# Fitting a nanobody to a HIT domain-containing protein

A binder that covers nonpolar surface must also accommodate the polar groups around it. This site on a HIT domain-containing protein from Verrucomicrobiae poses that problem, with aromatic, aliphatic and charged side chains spread across helices and loops. All structures and binding changes described here are computed, not measured.

Target sequence: MVFHLGMEFQLHPRLAAGGFELGQVDSCRVLLKNHASFPWILIVPEVADGIEDLHQLDERRYAEVVGLIRRVSLFVADYFRPEKLNVGCIGNMVRQMHIHVVGRNSDDPAWPSTVWAYEGKSAYAPEAIRVAAREALGLE

Starting nanobody: QVQLQESGGGLVQAGGSLRLSCVASGRTFDLIEMVWFRQAPGKERKFVAAITERYIVYAESVKGRFTISRDNAKNTVHLQMNSLKPEDTAVYYCHSVAKNFRDSYWGKGTQVTVSS

Backbone model:
Amino acid sequence: MVFHLGMEFQLHPRLAAGGFELGQVDSCRVLLKNHASFPWILIVPEVADGIEDLHQLDERRYAEVVGLIRRVSLFVADYFRPEKLNVGCIGNMVRQMHIHVVGRNSDDPAWPSTVWAYEGKSAYAPEAIRVAAREALGLE
Amino acid sequence: QVQLQESGGGLVQAGGSLRLSCVASGRTFDLIEMVWFRQAPGKERKFVAAITERYIVYAESVKGRFTISRDNAKNTVHLQMNSLKPEDTAVYYCHSVAKNFRDSYWGKGTQVTVSS
Repeated sequence: MVFHLGMEFQLHPRLAAGGFELGQVDSCRVLLKNHASFPWILIVPEVADGIEDLHQLDERRYAEVVGLIRRVSLFVADYFRPEKLNVGCIGNMVRQMHIHVVGRNSDDPAWPSTVWAYEGKSAYAPEAIRVAAREALGLE
Repeated sequence: QVQLQESGGGLVQAGGSLRLSCVASGRTFDLIEMVWFRQAPGKERKFVAAITERYIVYAESVKGRFTISRDNAKNTVHLQMNSLKPEDTAVYYCHSVAKNFRDSYWGKGTQVTVSS
């Protein structure tokens, strides 16, 4: 028997260590990925254990999360002005549901490959992005 | 490549004002943001204000007192600092990130000293 003292969401340690938290909205945590050579935002919906992929969300929650994916994509497009966006829900190693929104340019260091396994250093001042994202997305 | 040069620092009494400038030269068309940071002696570098094509943002500690602006004709970003306090004393650095997301540039800094 697994004993639970409450319905408290816990951000996976590898996501917490790998990201600068921008804030939260619609019961989703929003993070800027640390040590990435790309504009790279993570959306982590606060959902129960065992809900790991988007199709497992009920209709209302799914629409809410997808709506936030769109709003985050607009922010990335407007702030960073990339040539393209890559959006994905991977989870092969960290199974807690999280969605990647990544800005791409044809001269970025991983082009034309995907960036999911790429490691690099961030060029950005994360606090400037936090302030802008909080205003644009209504994060708390 | 891009070079950033700050100017406009100096000594000022508390309550006074200073206007900093950061002039960018080289391939400046591909810059996505210009950011002011400051670093007090023995402290880590801290965000002050940023400007992009569509965003102007401020650290909470300077909001309402500092104004960032851009003069695209001169490739210059300004930081108007009003109501200065001794805790604003620091070296102020201009920083920018290129559109390739990988390259960033720092100026050499300009000293601001606010006496009480």

Numbering is sequential along each chain and follows no antibody scheme. CDR1, CDR2 and CDR3 are the nanobody's binding loops. Each variant is built from and compared with the current lead, initially the starting nanobody.

## 1. Positions 99 and 101

The mutations are K to R at position 99 and F to L at position 101, in CDR3. K99 makes a backbone hydrogen bond to target N105, while F101 rests against target P39, P82, R104, N105 and Y124. Given this pair, the binder is predicted to bind worse. No reliable bound structure emerges to explain why.

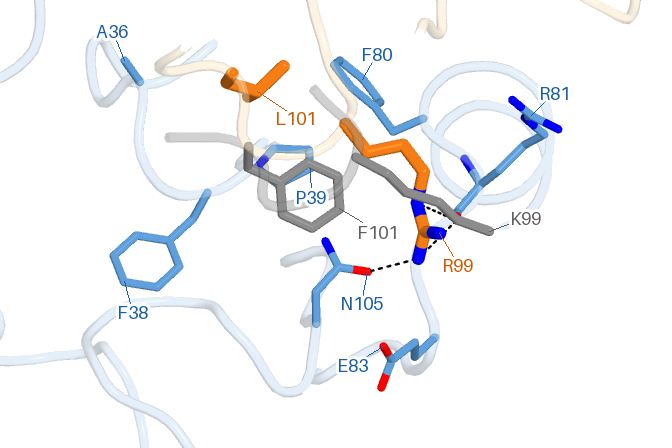
K to R at position 99 and F to L at position 101, with old side chains gray, new ones orange, and target residues including P39 and N105 blue. Dashes in these pictures mark polar contacts in a single prediction; the description keeps to bonds found in a majority of the models.

## 2. Positions 29, 99 and 101

The same pair is joined by F to S at position 29, a CDR1 site without steady target contact. Relative to the current lead, predicted binding deteriorates. The binder's placement is uncertain, and the added serine does not rescue the pair.

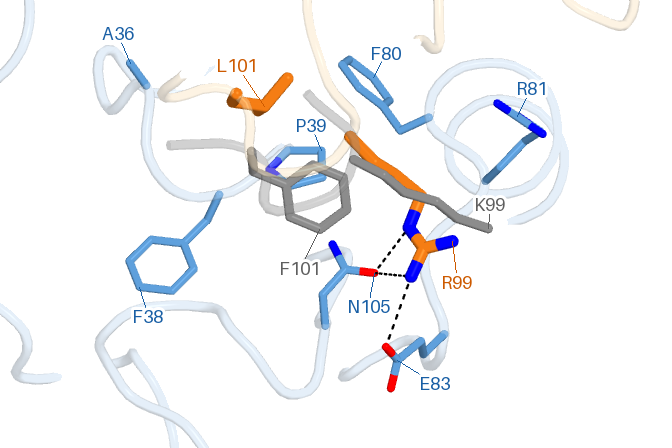
K to R at position 99 and F to L at position 101, near target P39, F80 and N105.

## 3. Positions 99 and 102

K to R at position 99 now accompanies R to A at position 102. K99 has its backbone bond to target N105, and R102 grazes target D107, P109 and A123. The computed outcome is a gain in binding, and this variant becomes the current lead.

R99 keeps the backbone bond and adds a hydrogen bond to the backbone of target R81, while A102 settles against target P109. Either arginine's extra donors or alanine's compactness could be responsible.

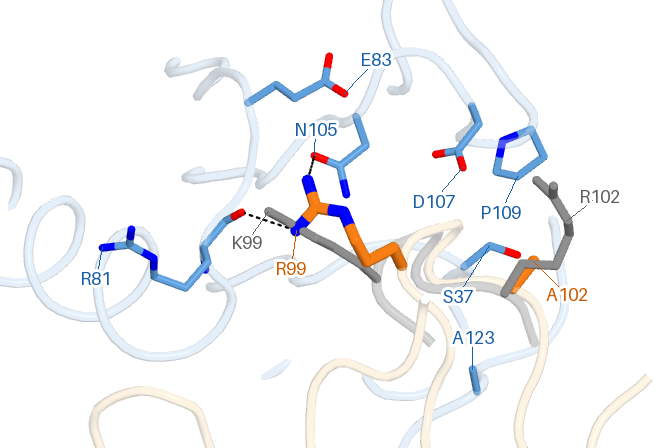
K to R at position 99 and R to A at position 102, near target R81, N105 and P109.

## 4. Positions 53, 55 and 101

This variant combines E to D at position 53, Y to R at position 55 and F to L at position 101. In CDR2, E53 forms a salt bridge with target R81, and Y55 lies against target F75, D78, Y79 and A132. F101 touches target P39, R104 and N105. Bearing these mutations, the binder is expected to bind less strongly. Without a dependable structure, the cause remains open.

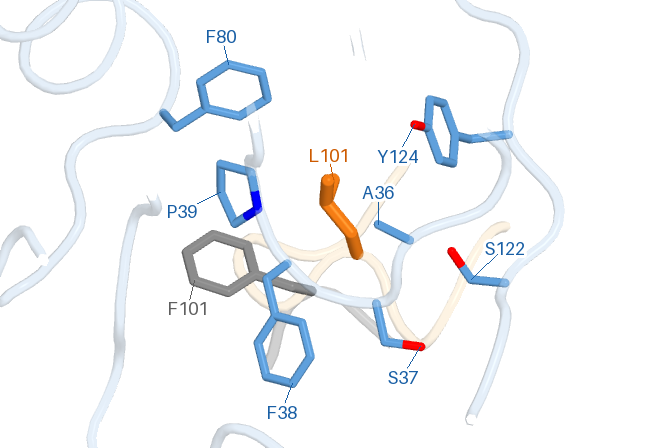
F to L at position 101, near target F38, P39 and Y124.

## 5. Positions 52, 54 and 101

The mutations are T to Y at position 52, R to D at position 54 and F to Q at position 101. T52 touches target Y79, R54 pairs with target D78, and F101 meets target P39, R104 and N105. The model predicts severely impaired binding. The new contacts are unresolved, though D54 may repel target D78.

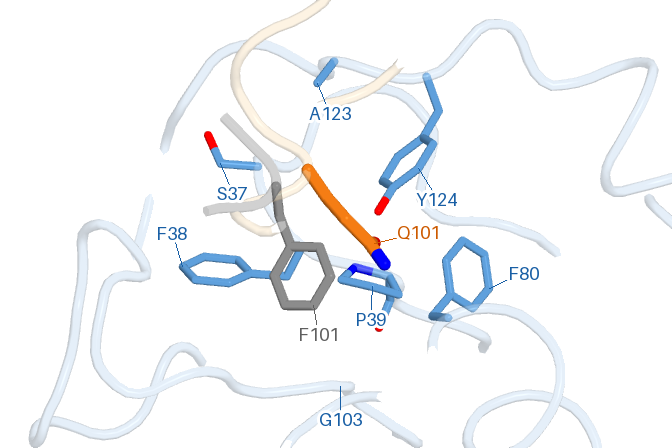
F to Q at position 101, overlaid on the current lead's pose near target F38, P39 and Y124.

## 6. Other residues at 52, 54 and 101

The same contacts are at stake with T to S at position 52, R to P at position 54 and F to L at position 101. With these mutations, the binder is predicted to bind far worse. No clear pose results, but proline cannot keep the salt bridge and may distort CDR2.

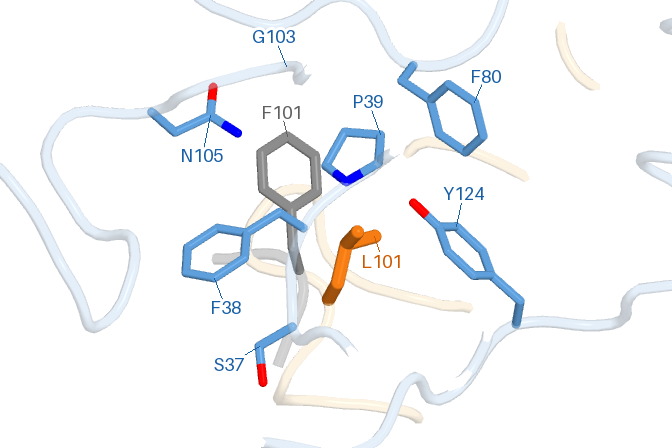
F to L at position 101, near target P39, F80 and Y124.

## 7. Position 55

Y to R at position 55 alone replaces the ring lying against target F75, D78, Y79 and A132. Predicted binding deteriorates sharply. Although the model cannot place this variant reliably, a flexible, charged chain is probably a poor substitute for a ring on this largely nonpolar helical patch.

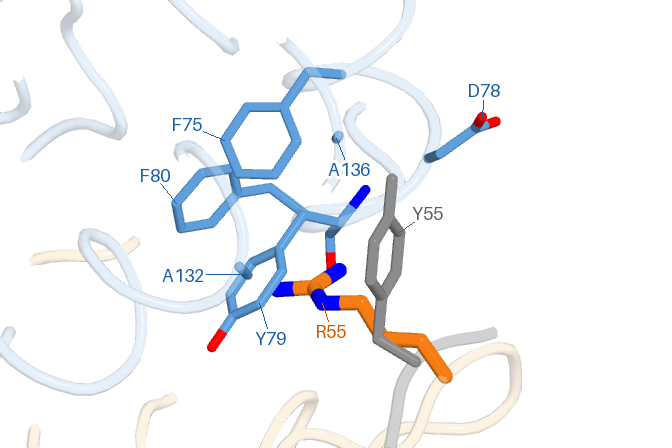
Y to R at position 55, overlaid on the current lead's pose near target F75, D78 and Y79.

## 8. Positions 98, 101 and 104

CDR3 receives A to G at position 98, F to L at position 101 and S to A at position 104. A98 has no steady contact, F101 touches target P39, R104 and N105, and S104 touches target A123. The computed outcome is a large gain in binding, and all three mutations carry forward.

L101 nestles among target F38, P39, F80 and Y124, A104 meets target Y124, and G98 makes no steady contact. R99 trades its hydrogen bonds for a salt bridge with target E83 and packing against target N105. Leucine plausibly suits this hydrophobic cluster, yet it also appears in losing variants 1, 2, 4 and 6. Any benefit may depend on its neighbours, perhaps on glycine letting the loop adjust.

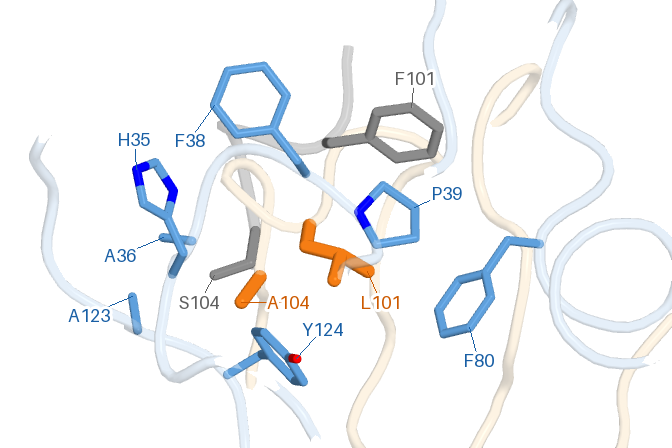
F to L at position 101 and S to A at position 104, near target F38, P39, F80 and Y124.

## 9. Positions 50, 99 and 101

The mutations are A to D at position 50, R to K at position 99 and L to R at position 101. A50 brushes target A128, R99 engages target E83 and N105, and L101 occupies the hydrophobic cluster. So altered, the binder is expected to bind much less strongly. Its geometry is uncertain, but bringing new charges against nonpolar surface is probably costly.

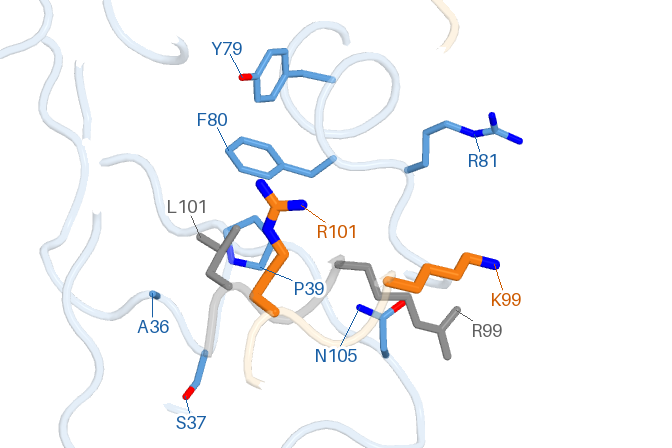
R to K at position 99 and L to R at position 101, near target P39, F80 and N105.

## 10. Position 30

D to N at position 30 changes a CDR1 aspartate lying near target D107. The model predicts improved binding, making this the current lead. N30 only skims target D107, so relief of charge repulsion is the likely reason. Elsewhere, binder V57, H95 and L101 gain contacts with target A128, Y124 and S37, respectively.

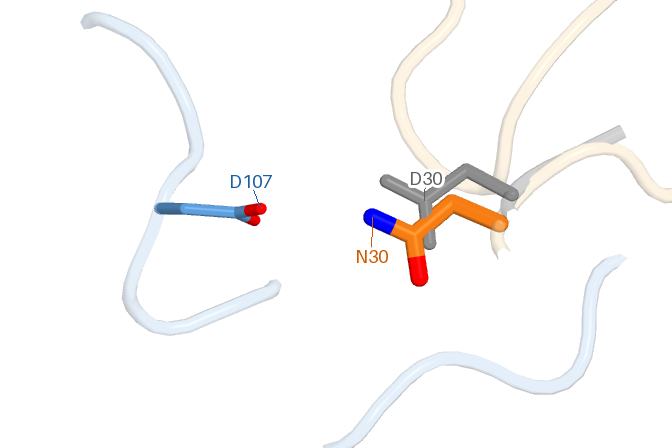
D to N at position 30, beside target D107.

## 11. Positions 30, 33 and 57

This variant carries N to S at position 30, E to P at position 33 and V to T at position 57. N30 skims target D107, E33 hydrogen-bonds to target Y79 and Y124, and V57 covers target A128, V131 and A132. Given these mutations, the binder is expected to bind far worse. No trustworthy structure results, though proline cannot reproduce glutamate's hydrogen bonds and threonine may be too polar for its patch.

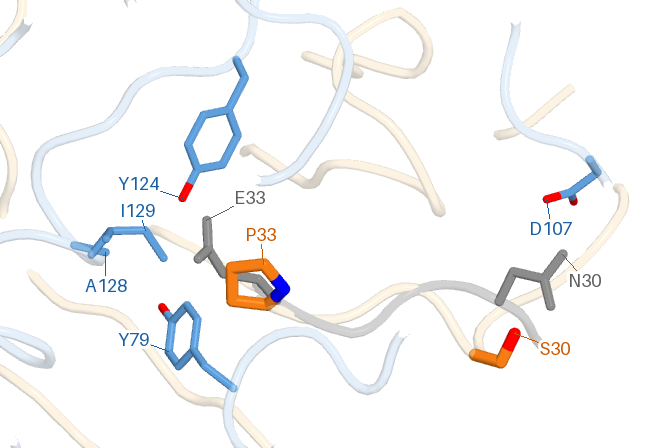
N to S at position 30 and E to P at position 33, overlaid on the current lead's pose near target Y79, D107 and Y124.

## 12. Positions 33, 54 and 58

The mutations are E to L at position 33, R to E at position 54 and Y to L at position 58. E33 bonds to target Y79 and Y124, R54 pairs with target D78, and Y58 grazes target V131. Against the current lead, predicted binding falls steeply. The contacts are undetermined, but lost hydrogen bonds and charge reversal are both plausible causes.

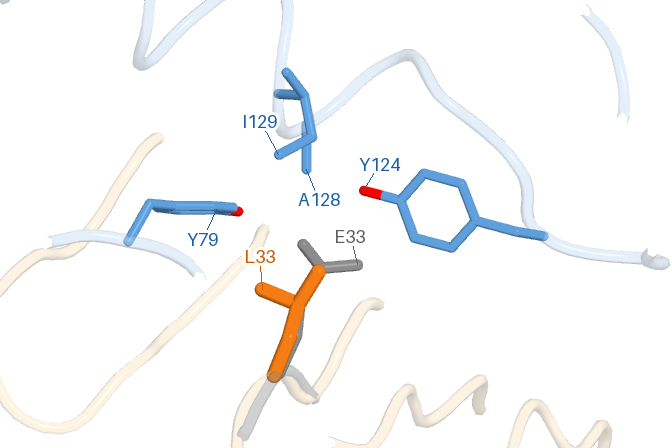
E to L at position 33, overlaid on the current lead's pose near target Y79 and Y124.

## 13. Positions 33, 53 and 55

Here E to P at position 33 joins E to A at position 53 and Y to I at position 55. E33 bonds to target Y79 and Y124, E53 pairs with target R81, and Y55 covers the helical patch while hydrogen-bonding to target D78. The computed outcome is a large loss of binding.

The binder shifts: P33 touches target Y79, A53 makes a backbone hydrogen bond to target D78, and I55 meets target A136. These contacts apparently cannot replace the old ones, and R54 loses its salt bridge too.

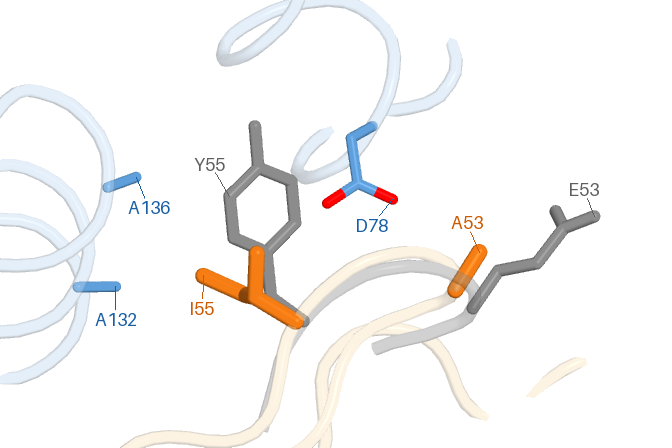
E to A at position 53 and Y to I at position 55, near target D78, A132 and A136, with the old binder overlaid on the new pose.

## 14. Positions 33 and 55

E to Y at position 33 and Y to M at position 55 replace the partner of target Y79 and Y124 and the ring on the helical patch. Bearing both, the binder is expected to bind far less strongly. Its placement is unclear, but tyrosine may be too bulky at 33, and methionine lacks a flat packing face.

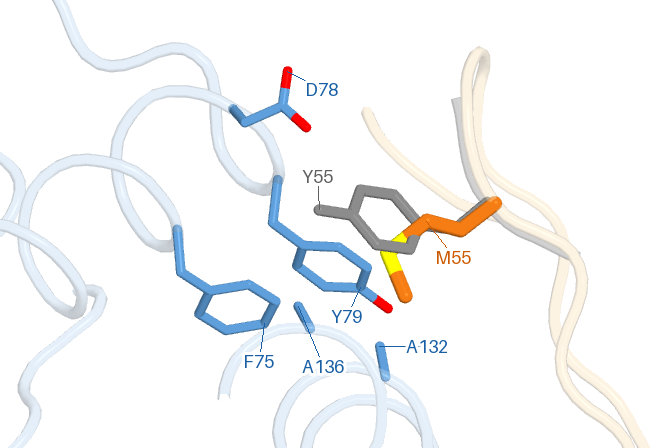
Y to M at position 55, overlaid on the current lead's pose near target F75, D78 and Y79.

## 15. Position 53

E to R at position 53 replaces the salt-bridge partner of target R81. The model predicts impaired binding. R53 still lies against target R81, but attraction has become repulsion, which probably explains the decline.

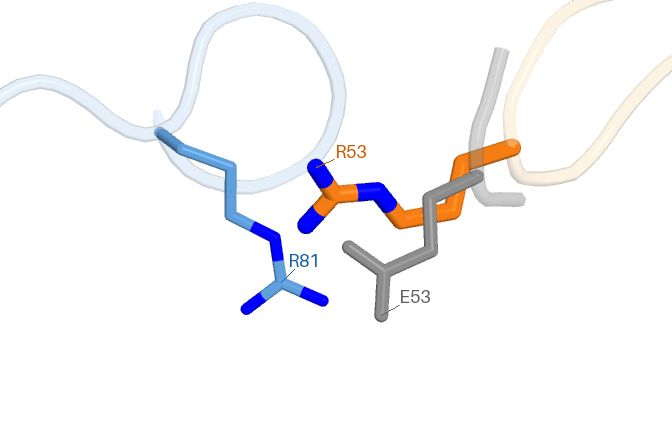
E to R at position 53, beside target R81.

## 16. Position 100

N to D at position 100 alters a residue that hydrogen-bonds to target N105 and D107 and touches target D108. With this mutation, the binder is predicted to bind far worse.

D100 touches target S37 instead, while binder L101 and A102 lose their contacts there, and A102's backbone bond moves to target A36. Aspartate's side chain cannot donate hydrogen bonds and is probably repelled by the target's acidic loop.

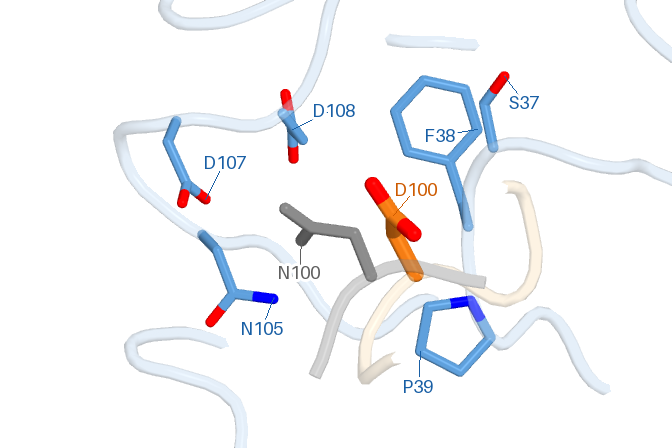
N to D at position 100, near target S37, N105, D107 and D108.

## The resulting design

Variant 10 has the best predicted binding, far better than the start, although confidence in its modelled interface is moderate. It carries N30, G98, R99, L101, A102 and A104.

Final sequence: QVQLQESGGGLVQAGGSLRLSCVASGRTFNLIEMVWFRQAPGKERKFVAAITERYIVYAESVKGRFTISRDNAKNTVHLQMNSLKPEDTAVYYCHSVGRNLADAYWGKGTQVTVSS

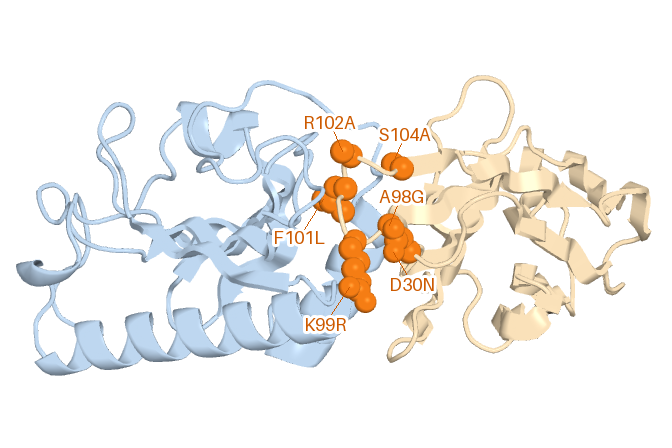
The final complex, with the target pale blue, the binder pale orange and side chains that differ from the start as orange spheres.

## What this target wants

Along the target's helices, the predictions favor a tyrosine at binder position 55, with an acid at 53 facing nearby target R81. Combined mutations suggest, less directly, keeping E33 for target Y79 and Y124, R54 for target D78, and nonpolar V57. Binder framework residues F37 and F47 add packing but are untested.

Along the target's loops, the predictions favor neutral amides at binder positions 30 and 100. They also favor hydrophobic L101 together with small G98 and A104, on a background of R99 and A102. They disfavor negative charge near target D107, arginine at 53 or 55, and probably polar replacements at 101 or prolines at 33 and 54.